# Changing a minibinder against a DUF3786 protein

The binder covers a mixed surface on the DUF3786 domain-containing protein of Eubacterium limosum: a hydrophobic strand and loop, next to a helix that carries both nonpolar and charged side chains.

Target sequence: MDLADETPVSDAFVPFADQQEGLLRGTKFDHTAAQALRAFLTGRRPEQVKAALQKLDAAFVPSNADLCAVLPFLPCYPIALKIWFDDEEFPPEGKLLLSKSASHYLTIEDAVVAGEFILRELETAFVS

Starting binder, 86 residues: SALRAFRKYVRKLKELIVMRAKREIGVERRRGDLEGIRRVEEYREKYSRLLEEVKNGPNAGSPEAYKEGFRIFQEFSREAHRILNQ

Folding the sequences together gives this model.
Amino acid sequence: MDLADETPVSDAFVPFADQQEGLLRGTKFDHTAAQALRAFLTGRRPEQVKAALQKLDAAFVPSNADLCAVLPFLPCYPIALKIWFDDEEFPPEGKLLLSKSASHYLTIEDAVVAGEFILRELETAFVS
Amino acid sequence: SALRAFRKYVRKLKELIVMRAKREIGVERRRGDLEGIRRVEEYREKYSRLLEEVKNGPNAGSPEAYKEGFRIFQEFSREAHRILNQ
């Protein structure tokens, strides 16, 4: 099918579990992504993480997280990354979120693959 | 440049096709569905080739080429989804 039905791209970002048909598959990916992000963030300085995100053309926006980056992954499919760096009580935490309008353009399986792509790109950007 | 950005966009779509195909092949392998595997591989090759044609086409970098590239990805996605849900 074509893109004749152009839905405006939402700037609201939600967990993968909240996408259409995402209850099971999206919940699993939310968990997997959080684990990968914790591993990525552990032992890495906030400035180095921000630099890696800048290599991915991140736009940094206000949020309740320590750092929130919006990545222009595809024109119709921005992805957000929220990061809480470690503190006295807790290890670091990261959440990968996708535009609320993503299900109009992508299936949940596409969204998960896109999320995996972003996580791989983030590691590559950090070490390069 | 605008053309460099477009080529990067198409490469990203091709990589998404490869990654989605690998995931679907894994599912079909666990199901023992050899025909499903063959169909996913066929679609991966077909739609990757179509994306290469858009990348090297006369409209490269234009809004029309961006739309065509995404439409090709969506067609692949629909075929993979149909196999997944058979």

Binder helix 1 lies against the target's nonpolar F73, L74, V113 and F117 and pairs with its charged D110, E116 and R120. Binder helix 3 meets target Y105, E109 and D110. All structures and binding effects described here are computed predictions, not measurements. Each variant is made from, and compared with, the working design, meaning the best one so far.

## D33->N + P63->K + Y66->F

This variant comes out ahead in the prediction and becomes the working design. None of the old residues touches the target steadily. On helix 3, K63 now reaches target D2, and F66 rests on target P75, a natural partner for an aromatic ring. N33, in a loop, still has no stable contact. The added contacts may explain the gain, but no change is tested alone.

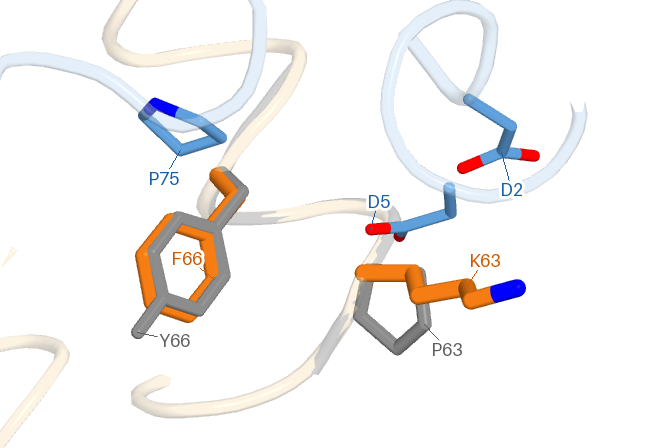
P63->K + Y66->F near target D2, D5 and P75, with old side chains gray, new ones orange and target residues blue. Only one of the repeated predictions is pictured each time, with dashes for its possible hydrogen bonds; the text goes by what most predictions agree on, which may be fewer bonds.

## Y9->L + E15->R + F70->A

The predicted effect is strongly negative. In the working design, Y9 covers target L74 and P75, F70 meets target C76, Y105 and L106, and E15 forms a salt bridge with target R120. The variant cannot be placed reliably, so its contacts are unknown. Repulsion between the new R15 and target R120 is one plausible cause.

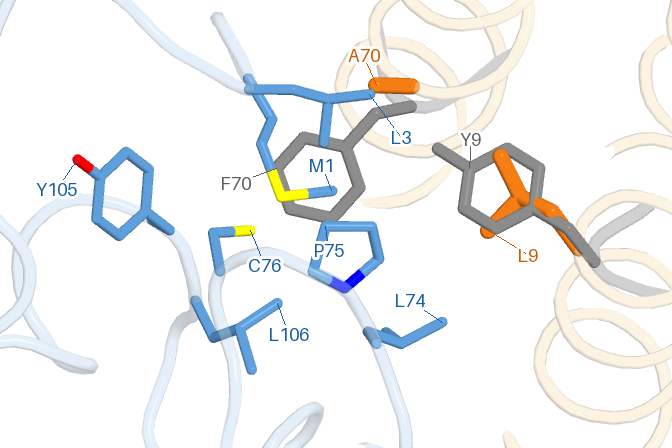
F70->A + Y9->L beside target L74, P75, C76, Y105 and L106.

## F66->Y + F70->W

Enlarging these helix 3 side chains is inferior by the score. Y66 keeps target P75 and adds L3, while W70 trades target C76 for L74. Binder Q74 loses its hydrogen bond to the backbone of target Y105, perhaps because the extra bulk shifts the helix.

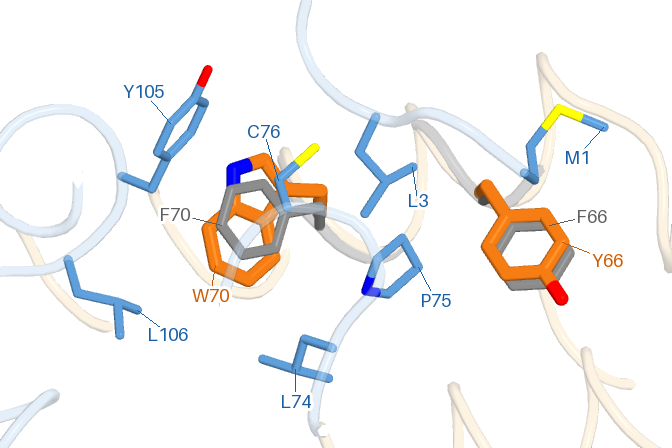
F70->W + F66->Y among target L3, L74, P75 and Y105.

## E15->Y + F66->T

This pair comes out far behind in the prediction. Y15 hydrogen-bonds to target R120 but, being neutral, cannot keep the salt bridge. The small T66 lets go of target P75. Binder L16 and M19 also lose target F117, and M19 loses target E116, suggesting that both helices sit less snugly.

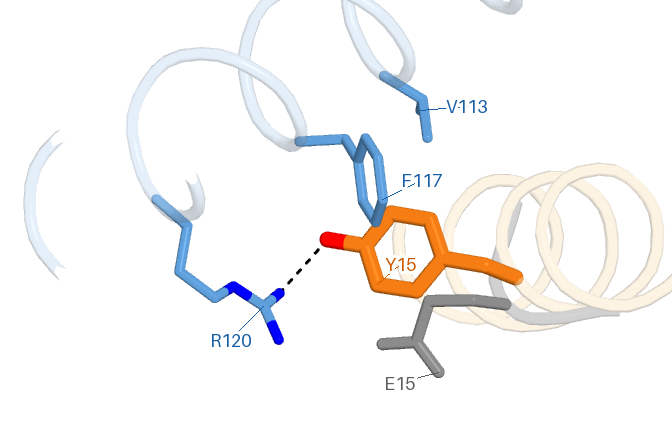
E15->Y with target V113, F117 and R120.

## R20->H + R23->K

Replacing these helix 1 arginines has a large negative predicted effect. H20 offers target D110 a hydrogen bond in place of a salt bridge and no longer reaches target E109, which binder L84 also loses. K23 still pairs with target E116, close to the positive target R25. Histidine, shorter and mostly uncharged, probably suits this acidic patch less well.

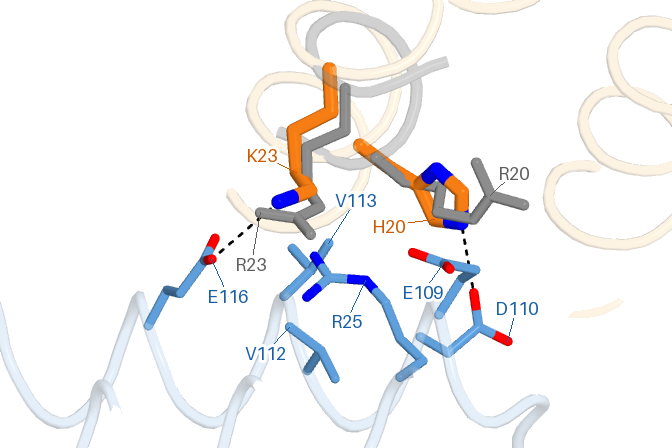
R20->H + R23->K facing target R25, E109, D110 and E116.

## R20->N + Q74->V

By the score this variant is far inferior, and its position on the target is uncertain. Asparagine lacks the charge that R20 presents to target D110, and valine's side chain cannot replace the hydrogen bond from Q74 to the backbone of target Y105. Either loss could contribute.

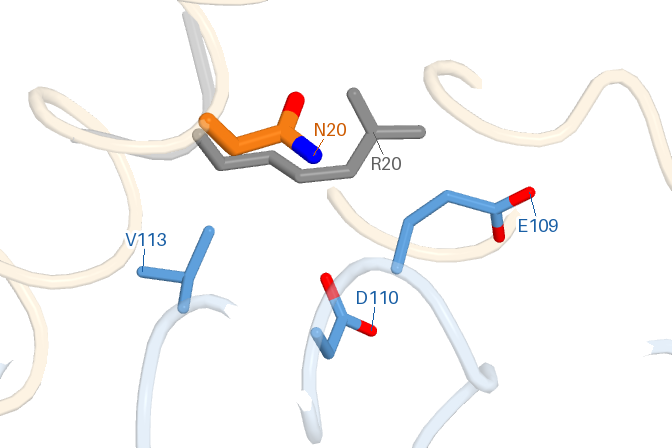
R20->N, laid onto the working design's pose, near target E109, D110 and V113.

## R20->N + R23->W

The combination falls far behind in the prediction. No dependable complex emerges, but neither new side chain is charged. Giving up the salt bridges to target D110 and E116 is a likely explanation.

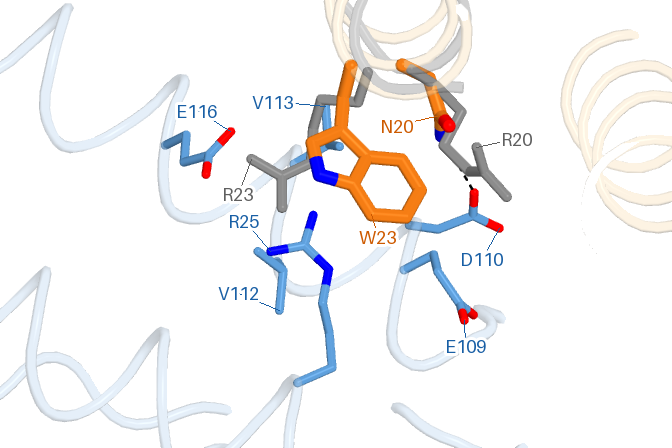
R20->N + R23->W with target R25, D110, V113 and E116.

## K12->L + H81->D

Here the predicted effect is negative. On helix 1, L12 lies against target F73, L74 and F117 but lacks the hydrogen bond from K12 to the backbone of target F73. On helix 3, D81 only grazes target T107 and E109, as histidine does, and binder F73 loses target L106. Nonpolar contact may be a poor exchange for the backbone bond.

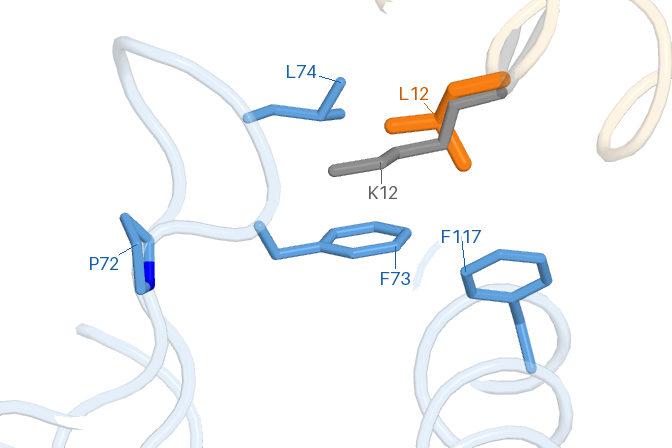
K12->L against target P72, F73, L74 and F117.

## M19->T + S77->L

These changes are greatly inferior by the score, and leave no trustworthy model of the complex. M19 on helix 1 normally spans target V113, E116 and F117, while S77 on helix 3 hydrogen-bonds to target D110. Threonine may be too short for the first job, and leucine has no hydroxyl for the second.

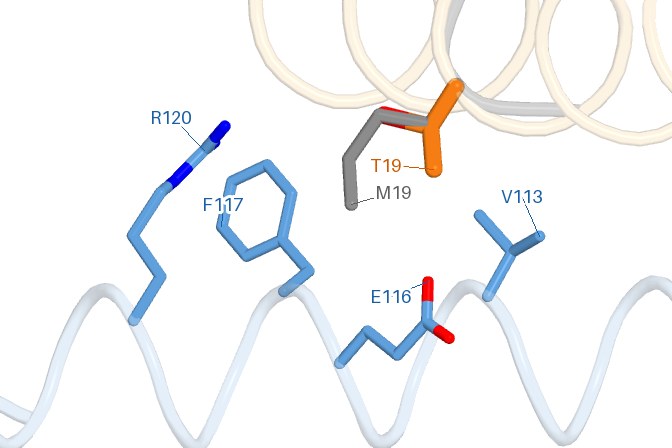
M19->T, superimposed on the working design's pose, beside target V113, E116 and F117.

## Y9->A + F70->L

The predicted effect is positive, and both changes enter the working design. A9 only brushes target L74 and P75, where tyrosine lies firmly, and L70 has similarly light contact with target L3, C76, Y105 and L106. Binder L16 loses target F117, and binder L84 loses target E109. These thinner contacts do not explain the gain.

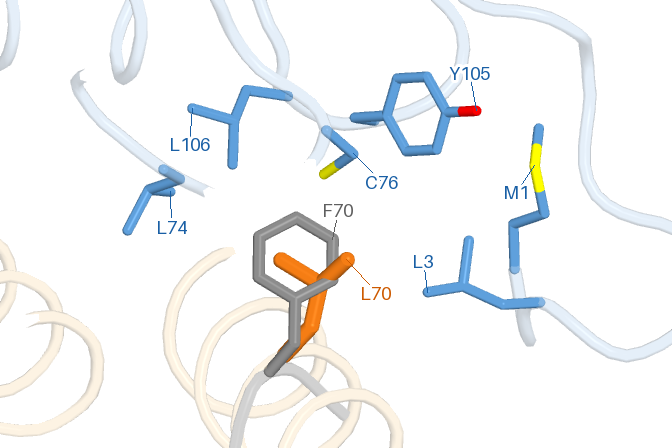
F70->L near target L3, C76, Y105 and L106.

## L13->M + R23->N + K67->E

This variant comes out far behind in the prediction. M13 keeps leucine's contact with target L74, but N23 cannot form the salt bridge to target E116, and E67 gives up lysine's contact with target L3. Binder E15 and R20 also lose some packing. The missing charge pair may be part of the cost.

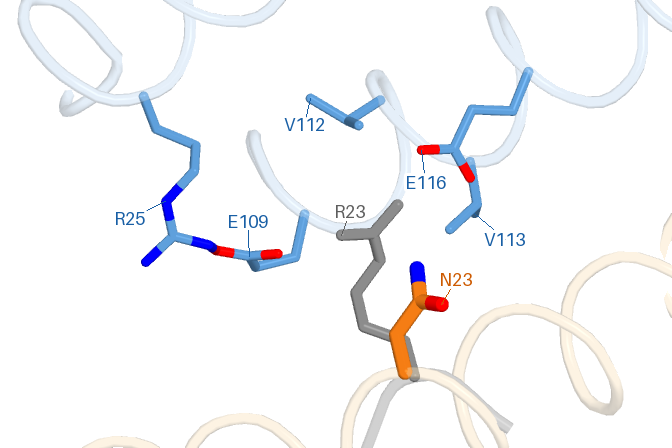
R23->N with target R25, V113 and E116.

## A9->N + F73->L

The result is inferior by the score. N9 sits more fully against target L74 and P75, which puts a polar amide on a nonpolar patch. Binder L73 loses the ring's contact with target D110 and scarcely reaches target L106. Either mismatch could be responsible.

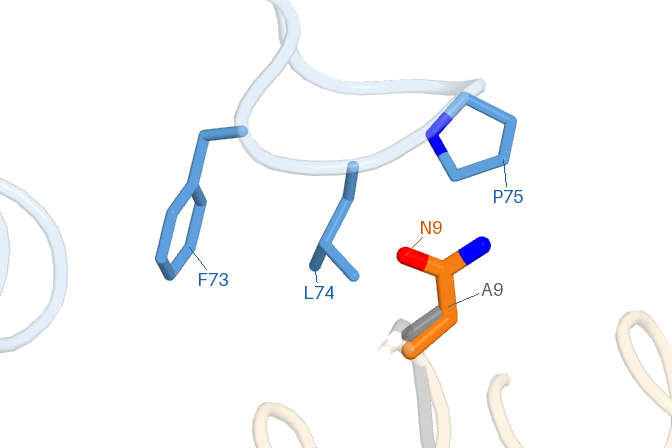
A9->N beside target F73, L74 and P75.

## M19->V + R23->Y + K67->W

Together these have a negative predicted effect. V19 keeps target V113 but not E116 or F117, and Y23 forfeits the salt bridge to target E116. W67 meets target C76 and Y105 instead of L3, which apparently fails to offset the losses on helix 1.

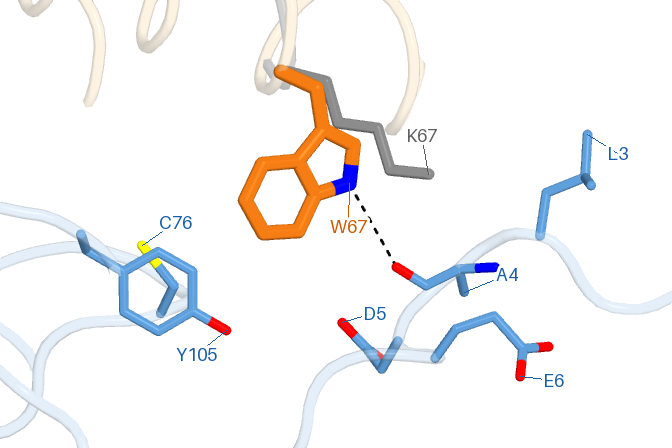
K67->W among target L3, D5, C76 and Y105.

## F73->Y + H81->T

This pair is superior by the score and is carried into the working design. Binder Y73 keeps the ring's contacts with target L106 and D110 and adds a hydrogen bond to that aspartate. Binder L84 regains target E109, while position 81 has no lasting contact before or after. The new hydroxyl is an attractive explanation, though T81 may contribute indirectly.

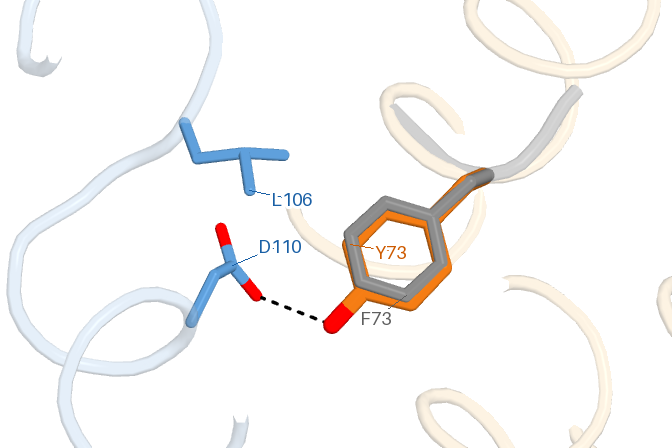
Binder F73->Y with target L106 and D110.

## K12->Y + F66->Q + K67->Y

The variant comes out behind in the prediction. Y12 loses the hydrogen bonds to the backbone of target P72 and F73. Q66 touches only target P75, whereas F66 also covers target L74 and C76. Y67 rests against target D5 and C76 without lysine's salt bridge to the aspartate. A new bridge from binder R11 to target E121 seems too little compensation.

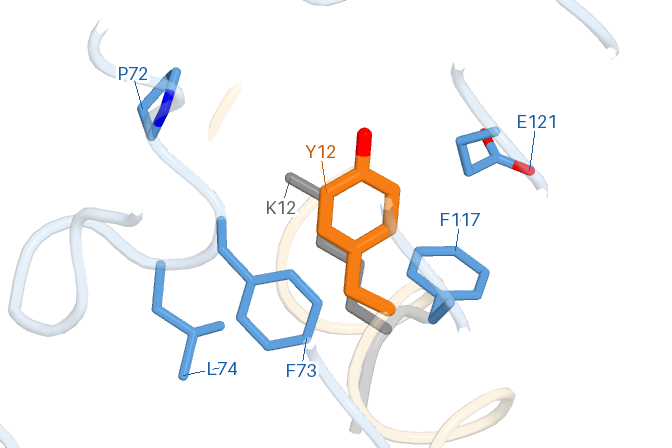
K12->Y near target P72, F73, F117 and E121.

## A9->V + R20->V + S77->A

The predicted effect is sharply negative, with no reliable placement of the binder. How V9 would fit at target P75 is therefore unknown. V20 and A77 can supply neither the salt bridge nor the hydrogen bond to target D110, which probably leaves that carboxylate short of polar partners.

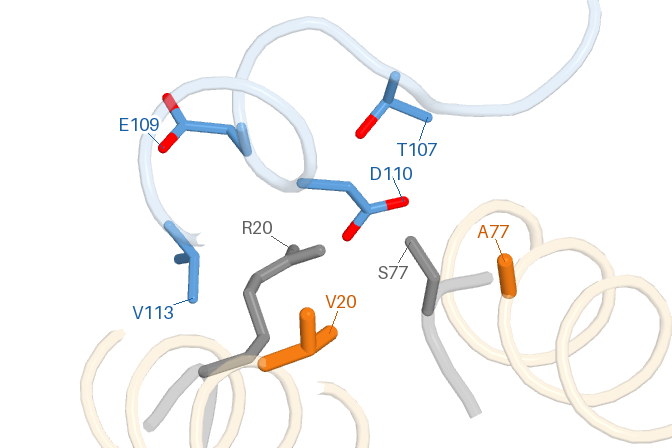
R20->V + S77->A around target T107, E109, D110 and V113.

## R20->E + F66->H

This pair is far inferior by the score, and the modelled complex is too uncertain to read. E20 would bring a negative charge to target E109 and D110, likely turning attraction into repulsion. H66 would offer a more polar ring to target L74, P75 and C76.

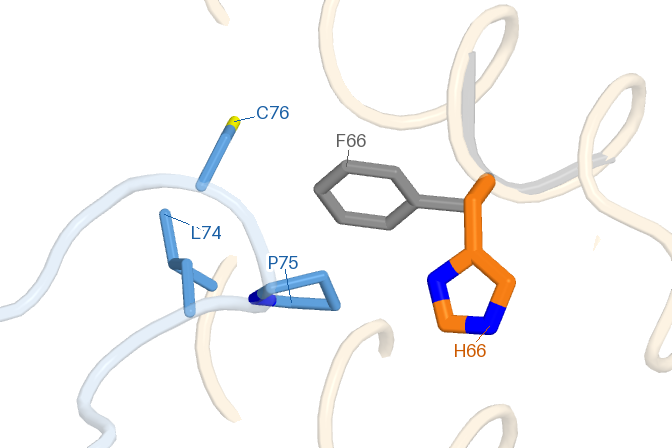
F66->H, overlaid on the working design's pose, beside target L74, P75 and C76.

## Y9->A + D33->N + P63->K + Y66->F + F70->L + F73->Y + H81->T

These accumulated changes give the best design overall. It comes out far ahead of the starting binder in the prediction, and its interface is modelled with confidence.

Final binder: SALRAFRKAVRKLKELIVMRAKREIGVERRRGNLEGIRRVEEYREKYSRLLEEVKNGPNAGSKEAFKEGLRIYQEFSREATRILNQ

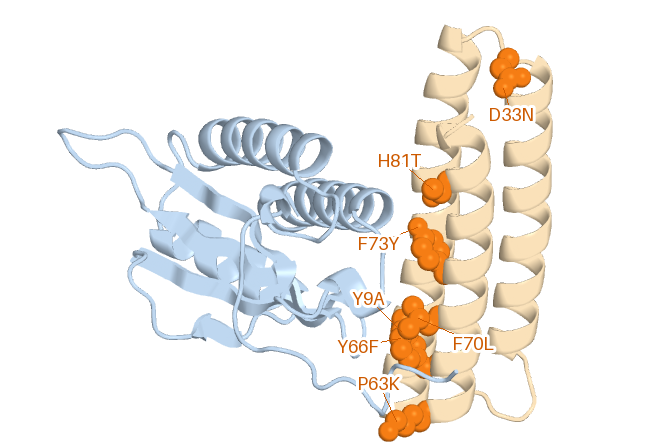
The whole final complex, with the target pale blue, the binder pale orange and side chains that differ from the start as orange spheres.

## What this target wants from a binder

Because the changes come in groups, preferences at single positions are inferences. Most consistently, the predictions favor polar partners around target D110: arginine at binder position 20, tyrosine at 73 and serine at 77. They also favor binder R23 opposite target E116, binder E15 opposite target R120, and binder K12 and Q74 hydrogen-bonding to the target backbone. In the final model, binder K8 and K67 add salt bridges to target D57 and D5.

For the nonpolar surface, the predictions favor a long methionine at binder position 19 across target V113 and F117, and phenylalanine at 66 over target L74, P75 and C76, with binder L13 and L16 filling in nearby. Binder positions 9 and 70 need no aromatic ring, since alanine and leucine together serve well.

The predictions disfavor variants that remove or reverse the charges at binder positions 15, 20 and 23, shorten M19, make position 66 more polar, or replace the interface's hydrogen-bond donors with nonpolar side chains.